What a nanobody needs at one face of a Vibrio LysR family regulator

Where a helix gives way to a loop, this target carries a glutamate whose backbone takes hydrogen bonds from several parts of the starting nanobody. The target is a LysR family transcriptional regulator from Vibrio, perhaps only one domain of it; regulators of this family bind DNA through a helix-turn-helix. Structures and outcomes alike are computed here, not measured, so every effect on binding is a prediction drawn from models.

Target sequence: MRKLVPLKSIYAFVAVAESGSMTEAAQILSVSHSAVSQAIKSLESQVYKPLFDRIGRQVQLNADGKKYYRKVAPALEQIVDAKEAL
Starting nanobody: DVQLVESGGGSVQAGGSLRLSCAASGRNIETYTMAWFRQAPGKEREFVVAINWATGTTSYADSVKGRFTISVDNAKDTVYLQMNSLKPEDTAVYYCAALNGILGPSGSVDYWGLGTQVTVSS

Computed backbone of the complex, before any changes:
Amino acid sequence: MRKLVPLKSIYAFVAVAESGSMTEAAQILSVSHSAVSQAIKSLESQVYKPLFDRIGRQVQLNADGKKYYRKVAPALEQIVDAKEAL
Amino acid sequence: DVQLVESGGGSVQAGGSLRLSCAASGRNIETYTMAWFRQAPGKEREFVVAINWATGTTSYADSVKGRFTISVDNAKDTVYLQMNSLKPEDTAVYYCAALNGILGPSGSVDYWGLGTQVTVSS
Repeated sequence: MRKLVPLKSIYAFVAVAESGSMTEAAQILSVSHSAVSQAIKSLESQVYKPLFDRIGRQVQLNADGKKYYRKVAPALEQIVDAKEAL
Repeated sequence: DVQLVESGGGSVQAGGSLRLSCAASGRNIETYTMAWFRQAPGKEREFVVAINWATGTTSYADSVKGRFTISVDNAKDTVYLQMNSLKPEDTAVYYCAALNGILGPSGSVDYWGLGTQVTVSS
């Protein structure tokens, strides 16, 4: 059986990638900063790779993060859009 | 933050072609939907075309379908708009735009370029 990544970790990953900030991602998701940070740490431990770099004050996708975003973004878009297809 | 710089505008005869470029710089540009809008004199700014950078999903206004093609070049962080079979009604200032990613408010433009003029003569 494949090991499942929690969907909330995928939301946190995408929100951080799109905002460049843990604080802004927390606002987007209506959760605490610590909840976002823990979700990212959990995701990185589950994929066995860091997905972000710190560049000055910004949080940026590293090479593995870009690869992961390209895989998960189409899937998440379909999930988000699913209610509009009803 | 993201900066957008358009180029490639100019004057052309009807039936001609132009290729617009939008050079994007900033953090995580791959997470945006990139779009072109245009504004003709005396008219409201209107949507032309969009491409989601990560997924490749495109959307075209009916007035440009079959004539315009949008693409991205990841190596150069650049979005292109190939405009073929140009008509006088395509005359406008063309703006590059970066829209929210998947989790942001739908249809919201985060960043605009300064625009590039396209003029199509009869």

Numbering is sequential along each chain. The glutamate is Glu18. In the starting design, three binder residues hydrogen-bond to its backbone: Arg27 in CDR1 through its side chain, and Ile102 and Leu103 in CDR3 through their own backbones. Around it, the binder's Asn28 bonds to the backbone of target Ala17 and Leu61, Glu30 sits by Lys66, Thr31 lies over Ala17, Glu18 and Tyr69, and CDR2 places Ala54 on Tyr69 and Thr55 on Ala73 and Pro74. Each round below tests one or more mutations on the best design so far, the incumbent, and a round's mutations are kept only if the new design is predicted to bind better.

Q: The first round is Gly101Tyr/Leu103Phe, both in CDR3. Gly101 only grazes target Glu18, while Leu103 rests against Tyr11, Val14 and Ala15. What do two aromatic side chains do here?

A: The new design is a far better predicted binder and becomes the incumbent. Tyr101 lies against Ala73 and Glu77 and hydrogen-bonds to Glu77. Phe103 keeps its backbone bond to Glu18 and now reaches Val14, Ala15, Ile28, Leu29 and Leu76. The likely reason is that the aromatic rings cover more of the surface, though the round cannot divide the credit between them.

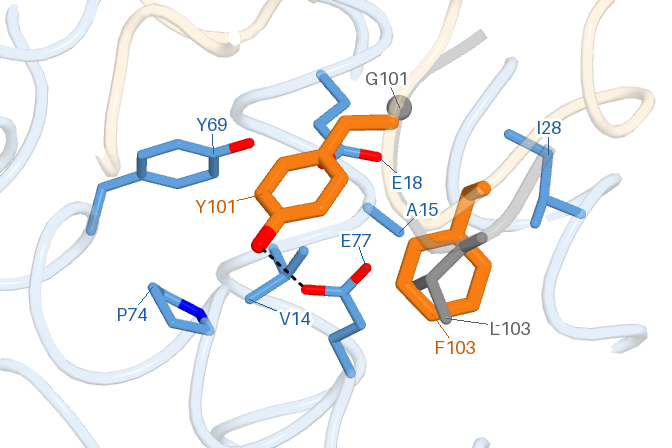
Gly101Tyr and Leu103Phe, with the old side chains gray, the new ones orange, and target residues including Val14, Ile28, Ala15 and Glu77 blue. Each close-up shows one of several predicted models, with close polar atoms joined by dashes; only those that persist from model to model count as bonds in the text.

Q: Next comes Ala54Val/Phe103Leu. Ala54, in CDR2, touches target Tyr69; Phe103 sits among Val14, Ala15, Ile28, Leu29 and Leu76. Can a slightly larger residue at 54 go with leucine at 103?

A: This is a far poorer predicted binder, and the incumbent stays. The model finds no reliable placement for the variant, so there are no new contacts to read. Leucine is smaller than phenylalanine and perhaps fills the greasy cluster less well, but Ala54Val may share the blame.

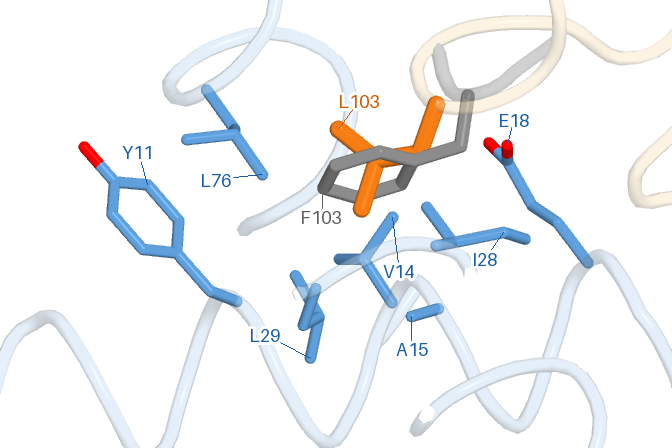
Phe103Leu beside target residues Tyr11, Val14, Ile28, Leu29 and Leu76.

Q: What of Asn28Trp/Tyr101Arg/Ile102His? Asn28 bonds through its side chain to the backbone of Ala17, Val59 and Leu61. Tyr101 contacts Ala73 and Glu77, and Ile102 lies against Val14, Glu18, Ala73, Leu76 and Glu77.

A: The triple mutant is a far poorer predicted binder, so the incumbent holds. Trp28 moves onto Leu61, Lys66, Tyr69 and Arg70, giving up asparagine's backbone bonds. Arg101 forms a salt bridge with Glu77 and a hydrogen bond to Tyr69. His102 bonds to Glu18 and Glu77 but leaves Ala73 and Leu76, and binder Glu30 lets go of Lys66. One plausible inference is that the new polar contacts don't repay those that are lost.

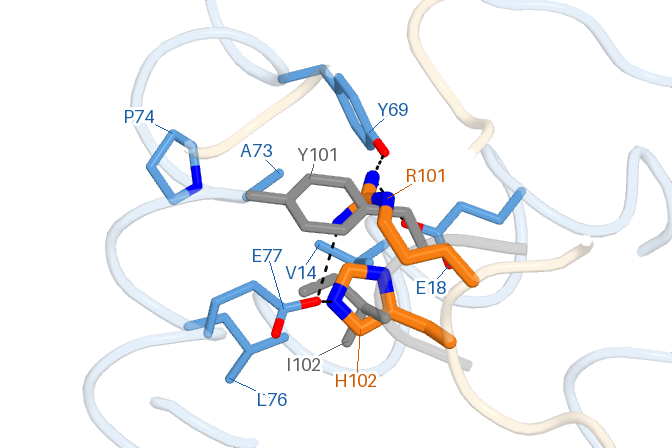
Tyr101Arg and Ile102His near target residues Glu18, Tyr69, Ala73, Leu76 and Glu77.

Q: Ala54Tyr/Phe103Thr follows. As before, Ala54 touches Tyr69 and Phe103 occupies the cluster around Val14, Ile28 and Leu76. Could a large ring at 54 make up for a small polar residue at 103?

A: The pair is a far poorer predicted binder, and the incumbent is unchanged. No dependable pose emerges. Threonine is small and partly polar, which probably suits a greasy cluster badly, but the effect of Tyr54 cannot be separated out.

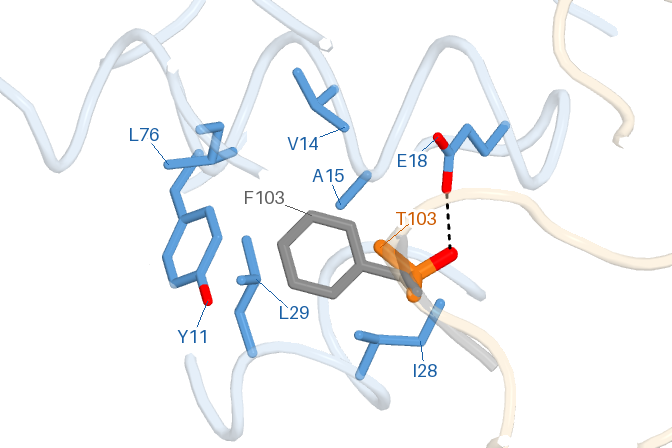
Phe103Thr beside target residues Val14, Ala15, Ile28, Leu29 and Leu76.

Q: Now Arg27Phe/Tyr101Asn. In the incumbent, Arg27 rests against target Gln58, and Tyr101 bonds to Glu77 while covering Ala73. What happens when the ring leaves 101 and another appears at 27?

A: Again the result is a far poorer predicted binder, and the incumbent remains. The model gives no trustworthy pose, so the contacts cannot say which mutation does the harm.

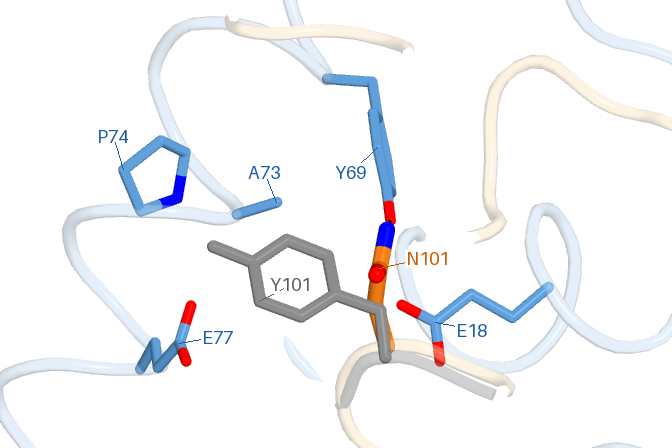
Tyr101Asn near target residues Glu18, Tyr69, Ala73, Pro74 and Glu77.

Q: Position 27 comes up again in Arg27Thr/Asn100Ser. Arg27 touches Gln58, while Asn100 in CDR3 has no steady contact with the target. Does a shorter polar side chain serve at 27?

A: This design is a better predicted binder and takes over as the incumbent. Thr27 hydrogen-bonds to Gln58 and also lies against Gln60; Ser100 still has no steady contact. A compact polar residue seems to suit these two glutamines, though a contribution from Ser100 can't be excluded.

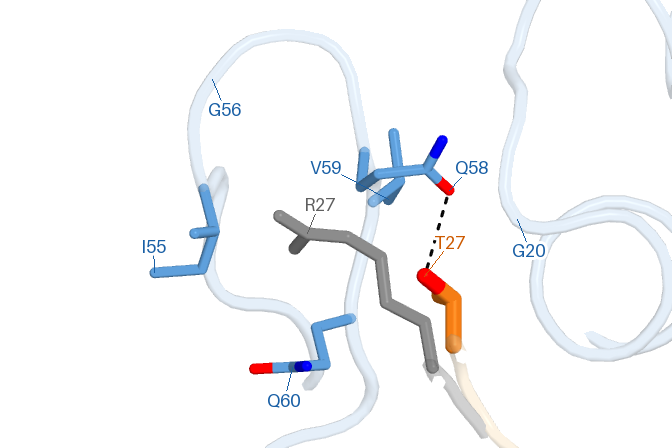
Arg27Thr near target residues Gly20, Gln58, Val59 and Gln60.

Q: Consider Tyr101His/Phe103Leu. Tyr101 holds Ala73 and Glu77, and Phe103 now also touches Tyr11 along with the rest of its cluster. Is histidine an adequate stand-in for tyrosine?

A: The variant is a far poorer predicted binder, leaving the incumbent in place. His101 turns to Glu18, bonding to its backbone, and loses Ala73 and Glu77. Leu103 keeps only Val14 and Ala15 from the cluster, plus its backbone bond to Glu18. The drop probably reflects this smaller coverage, with both mutations implicated.

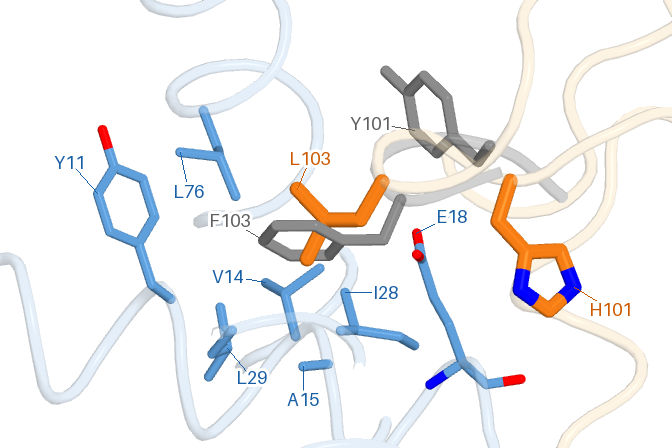
Tyr101His and Phe103Leu near target residues Tyr11, Val14, Glu18, Ile28 and Leu76.

Q: Ile29Val/Tyr101Pro/Phe103Leu changes three positions. Ile29 in CDR1 has no steady target contact; Tyr101 and Phe103 have the contacts just described. How does a rigid proline fare at 101?

A: It yields a far poorer predicted binder, and the incumbent stands. Pro101 meets only Glu18, and Leu103 touches just Val14 and Leu76 besides its backbone bond. Binder Thr31 also loses its backbone bond to Tyr69. Proline cannot replace tyrosine's hydrogen bond to Glu77, a likely part of the loss.

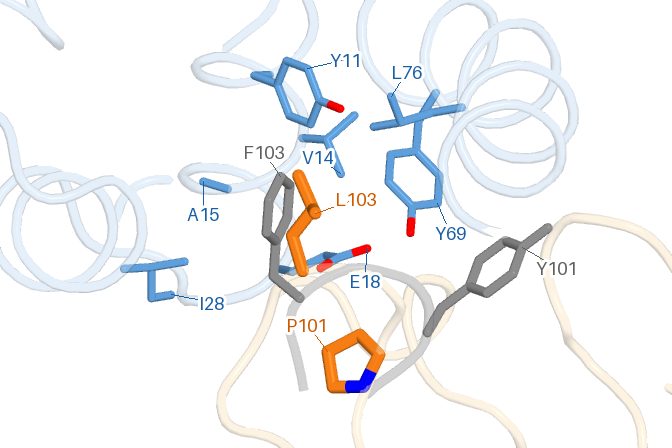
Tyr101Pro and Phe103Leu near target residues Tyr11, Val14, Glu18, Tyr69 and Leu76.

Q: In Thr27Gly/Thr55Arg, one side chain disappears and another grows. Thr27 bonds to Gln58 and covers Gln60; Thr55 in CDR2 sits on Pro74. Which change weighs more?

A: Together they make a poorer predicted binder, so the incumbent is kept. Gly27 hardly meets the glutamines. Arg55 stays on Pro74 and gains a salt bridge with Glu77, while binder Glu30 swaps its salt bridge from Lys66 to Arg70. Glycine has no side chain to bond to Gln58, which may outweigh the new charge pair.

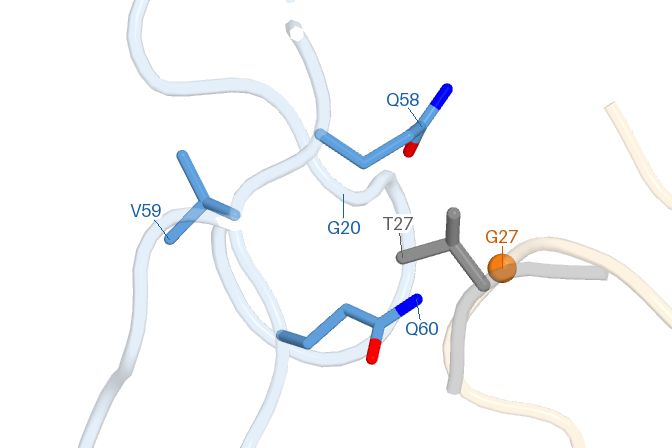
Thr27Gly near target residues Gly20, Gln58, Val59 and Gln60.

Q: Ala54Asp/Tyr101Arg/Ile102Leu comes next. Ala54 touches Tyr69, Tyr101 holds Ala73 and Glu77, and Ile102 spans Val14, Glu18, Ala73, Leu76 and Glu77. Would these swaps preserve the interface?

A: The outcome is a far poorer predicted binder, and the incumbent carries on. Asp54 still touches Tyr69, Arg101 makes a salt bridge with Glu77 but leaves Ala73, and Leu102 keeps most of isoleucine's contacts. Binder Thr55 comes off Pro74. These modest differences don't explain so large a drop.

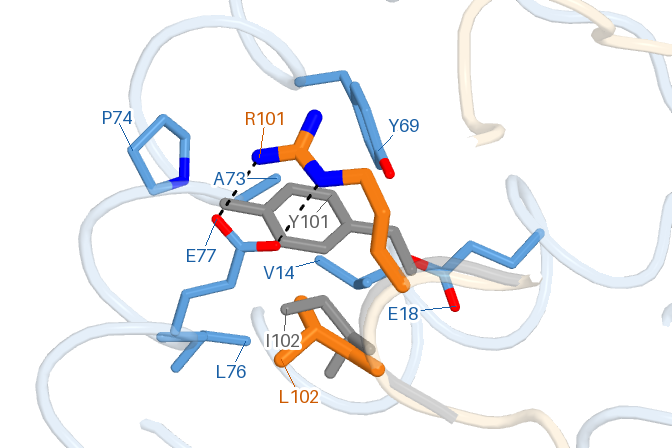
Tyr101Arg and Ile102Leu near target residues Val14, Glu18, Ala73, Leu76 and Glu77.

Q: Tyr101Glu/Phe103Ile puts an acid where tyrosine bonds to Glu77, and a branched greasy residue where phenylalanine fills its cluster. What should we expect?

A: The pair proves a far poorer predicted binder, and the incumbent does not change. No reliable pose is available. Two negative charges, Glu101 and target Glu77, would probably repel each other, though Ile103 may also contribute.

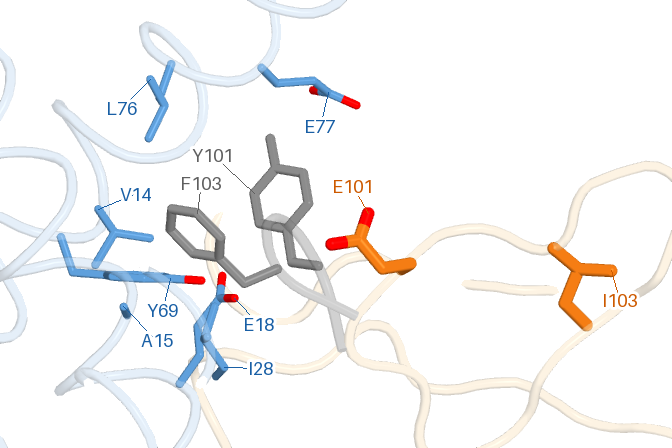
Tyr101Glu and Phe103Ile, laid onto the earlier design's pose, near target residues Val14, Ile28, Tyr69, Leu76 and Glu77.

Q: Thr27Arg/Ala54Val/Tyr101Gly restores the starting residues at 27 and 101 and enlarges 54. The residues replaced touch Gln58 and Gln60, Tyr69, and Ala73 and Glu77 respectively. Can the arginine earn its place back?

A: The design is a far poorer predicted binder, and the incumbent survives. Arg27 does recover bonds to the backbone of Glu18 and Ser19, and Val54 touches Tyr69 and Arg70. Gly101, however, only brushes Glu18, and binder Glu30 loses its salt bridge with Lys66. The missing tyrosine side chain is a likely cause, but not an isolated one.

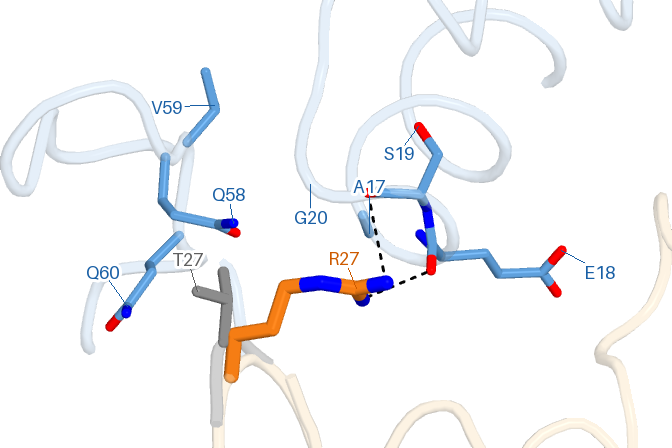
Thr27Arg near target residues Ala17, Glu18, Ser19, Gln58 and Gln60.

Q: With Tyr101Ser/Phe103His, both CDR3 aromatics that hold Glu77 and the greasy cluster are replaced by more polar residues. Does the site tolerate it?

A: It does not in the model: this is a far poorer predicted binder, and the incumbent stays. The pose is too uncertain to interpret. Histidine is more polar than phenylalanine, so it probably fits the greasy cluster less well, while Ser101 adds its own unknown.

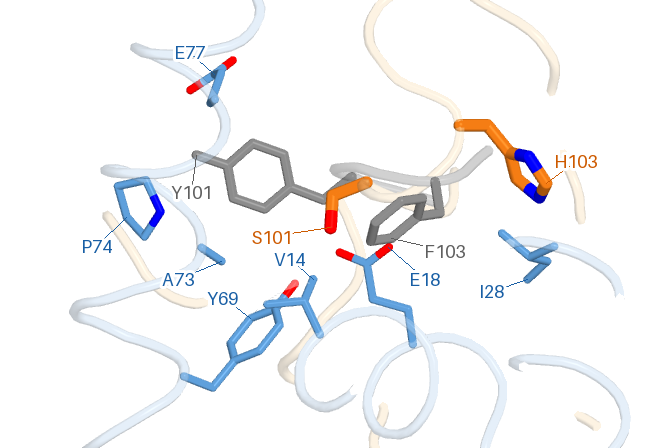
Tyr101Ser and Phe103His, laid onto the earlier design's pose, near target residues Val14, Ile28, Ala73 and Glu77.

Q: Thr33Val/Asn52Lys moves to two residues, in CDR1 and CDR2, that have no steady contact with the target. Can mutations there matter?

A: They give a better predicted binder, which becomes the incumbent. Lys52 forms a salt bridge with Glu77, Tyr101 now also touches Tyr69, and Val33 still makes no steady contact. Opposite charges attract, so Lys52 is the likelier source of the gain, but Val33 was not tested apart from it.

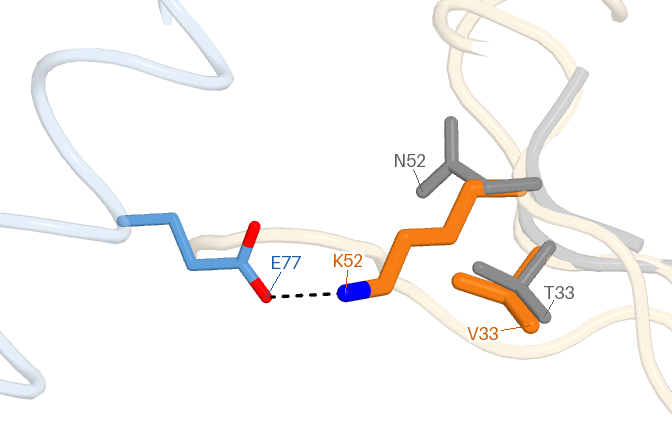
Thr33Val and Asn52Lys, with target residue Glu77.

Q: Ile29Val/Glu30Gln/Asp110Ala removes two negative charges. Glu30 has a salt bridge with Lys66 and also touches Leu61; Ile29 and Asp110 have no steady target contact. What does giving up the salt bridge cost?

A: Nothing, by this prediction: the triple mutant is a better predicted binder and the new incumbent. Gln30 makes only light contact with Lys66, Tyr69 and Arg70, and Val29 and Ala110 make none that is steady. The contacts don't explain the gain.

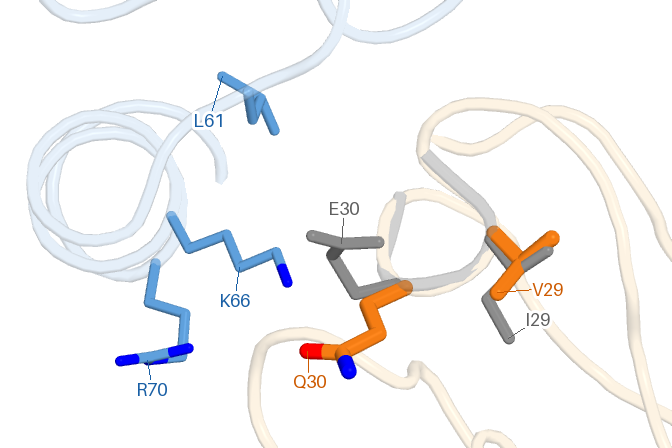
Ile29Val and Glu30Gln near target residues Leu61, Lys66 and Arg70.

Q: So does Gln30Glu/Phe103Leu, which brings the acid back, improve matters? Gln30 has only those light contacts, and Phe103 fills the cluster from Tyr11 to Leu76.

A: The result is a poorer predicted binder, and the incumbent stays. Glu30 regains its salt bridge with Lys66, but Leu103 keeps only Val14 and Ala15 from the cluster, with its backbone bond to Glu18. The lost greasy contact probably costs more than the salt bridge returns.

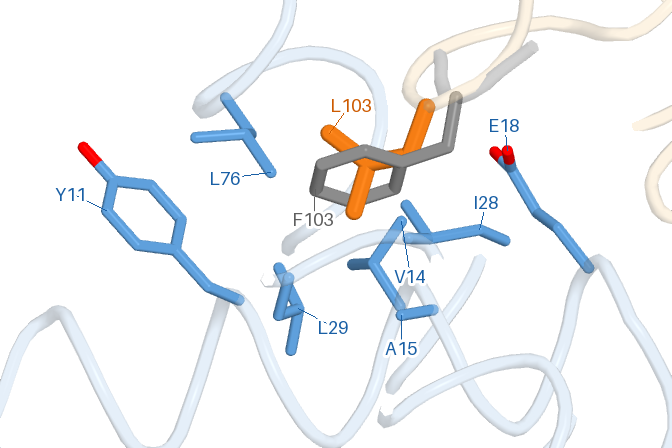
Phe103Leu beside target residues Tyr11, Val14, Ala15, Ile28, Leu29 and Leu76.

Q: Finally, Asn28Gly/Phe103Trp. Asn28 bonds to the backbone of Ala17, Val59 and Leu61, and Phe103 sits in its cluster. Is a still larger ring at 103 an advantage?

A: Not in this pairing, which is a far poorer predicted binder. Trp103 keeps most of phenylalanine's contacts but loses Leu76, and Gly28 merely skims Gln60. Gln30 gains a bond to Arg70. Glycine has no side chain to make asparagine's bonds, a probable cause, though Trp103 may contribute.

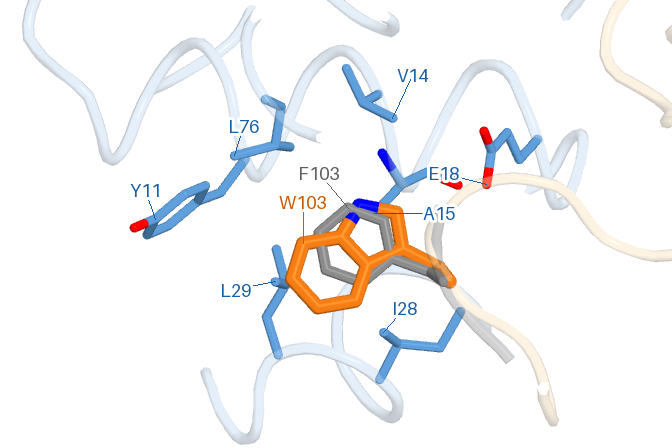
Phe103Trp beside target residues Tyr11, Val14, Ala15, Ile28, Leu29 and Leu76.

The overall best is therefore the incumbent set by Ile29Val/Glu30Gln/Asp110Ala, which also carries every mutation kept before it. It is a far better predicted binder than the starting design.

Final nanobody: DVQLVESGGGSVQAGGSLRLSCAASGTNVQTYVMAWFRQAPGKEREFVVAIKWATGTTSYADSVKGRFTISVDNAKDTVYLQMNSLKPEDTAVYYCAALSYIFGPSGSVAYWGLGTQVTVSS

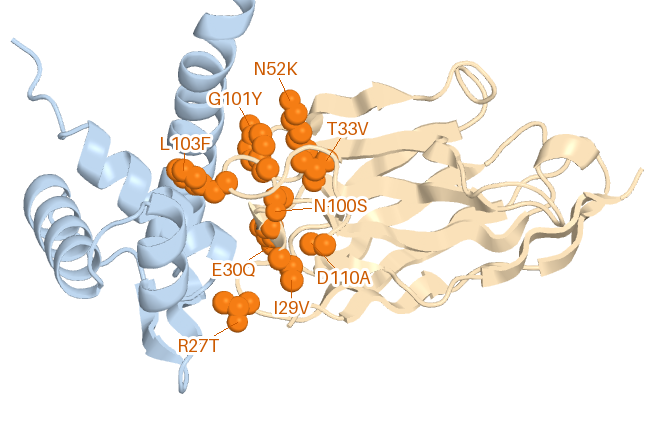
The whole final complex, with the target pale blue, the binder pale orange, and the side chains that differ from the start shown as orange spheres.

What does this target want from a binder? The predictions favor a CDR3 anchored at three neighboring positions. Position 103 wants phenylalanine, to fill the greasy cluster of Tyr11, Val14, Ala15, Ile28, Leu29 and Leu76. Leucine, isoleucine, threonine, histidine and tryptophan all appear in losing designs, though always alongside other mutations. Position 101 favors tyrosine, which covers Ala73 and bonds to Glu77. Arginine can reach Glu77 too, yet both designs carrying it lose. Position 102 favors isoleucine; histidine and leucine there each come in losing combinations.

In CDR1, asparagine at 28 is worth keeping for its bonds to the target's backbone, and a small polar threonine at 27 suits Gln58 and Gln60. In CDR2, lysine at 52 offers a charge partner for Glu77, while alanine at 54 is the safe choice, since valine, tyrosine and aspartate appear only in losing designs.

Avoid trading the aromatic contacts of CDR3 for polar or smaller groups, and avoid placing an acid opposite Glu77. Don't count salt bridges as automatic gains either: the best design gives up the one between Glu30 and Lys66. Because every round combined mutations, these are leanings rather than rules, and testing the changes singly would show which of them matter.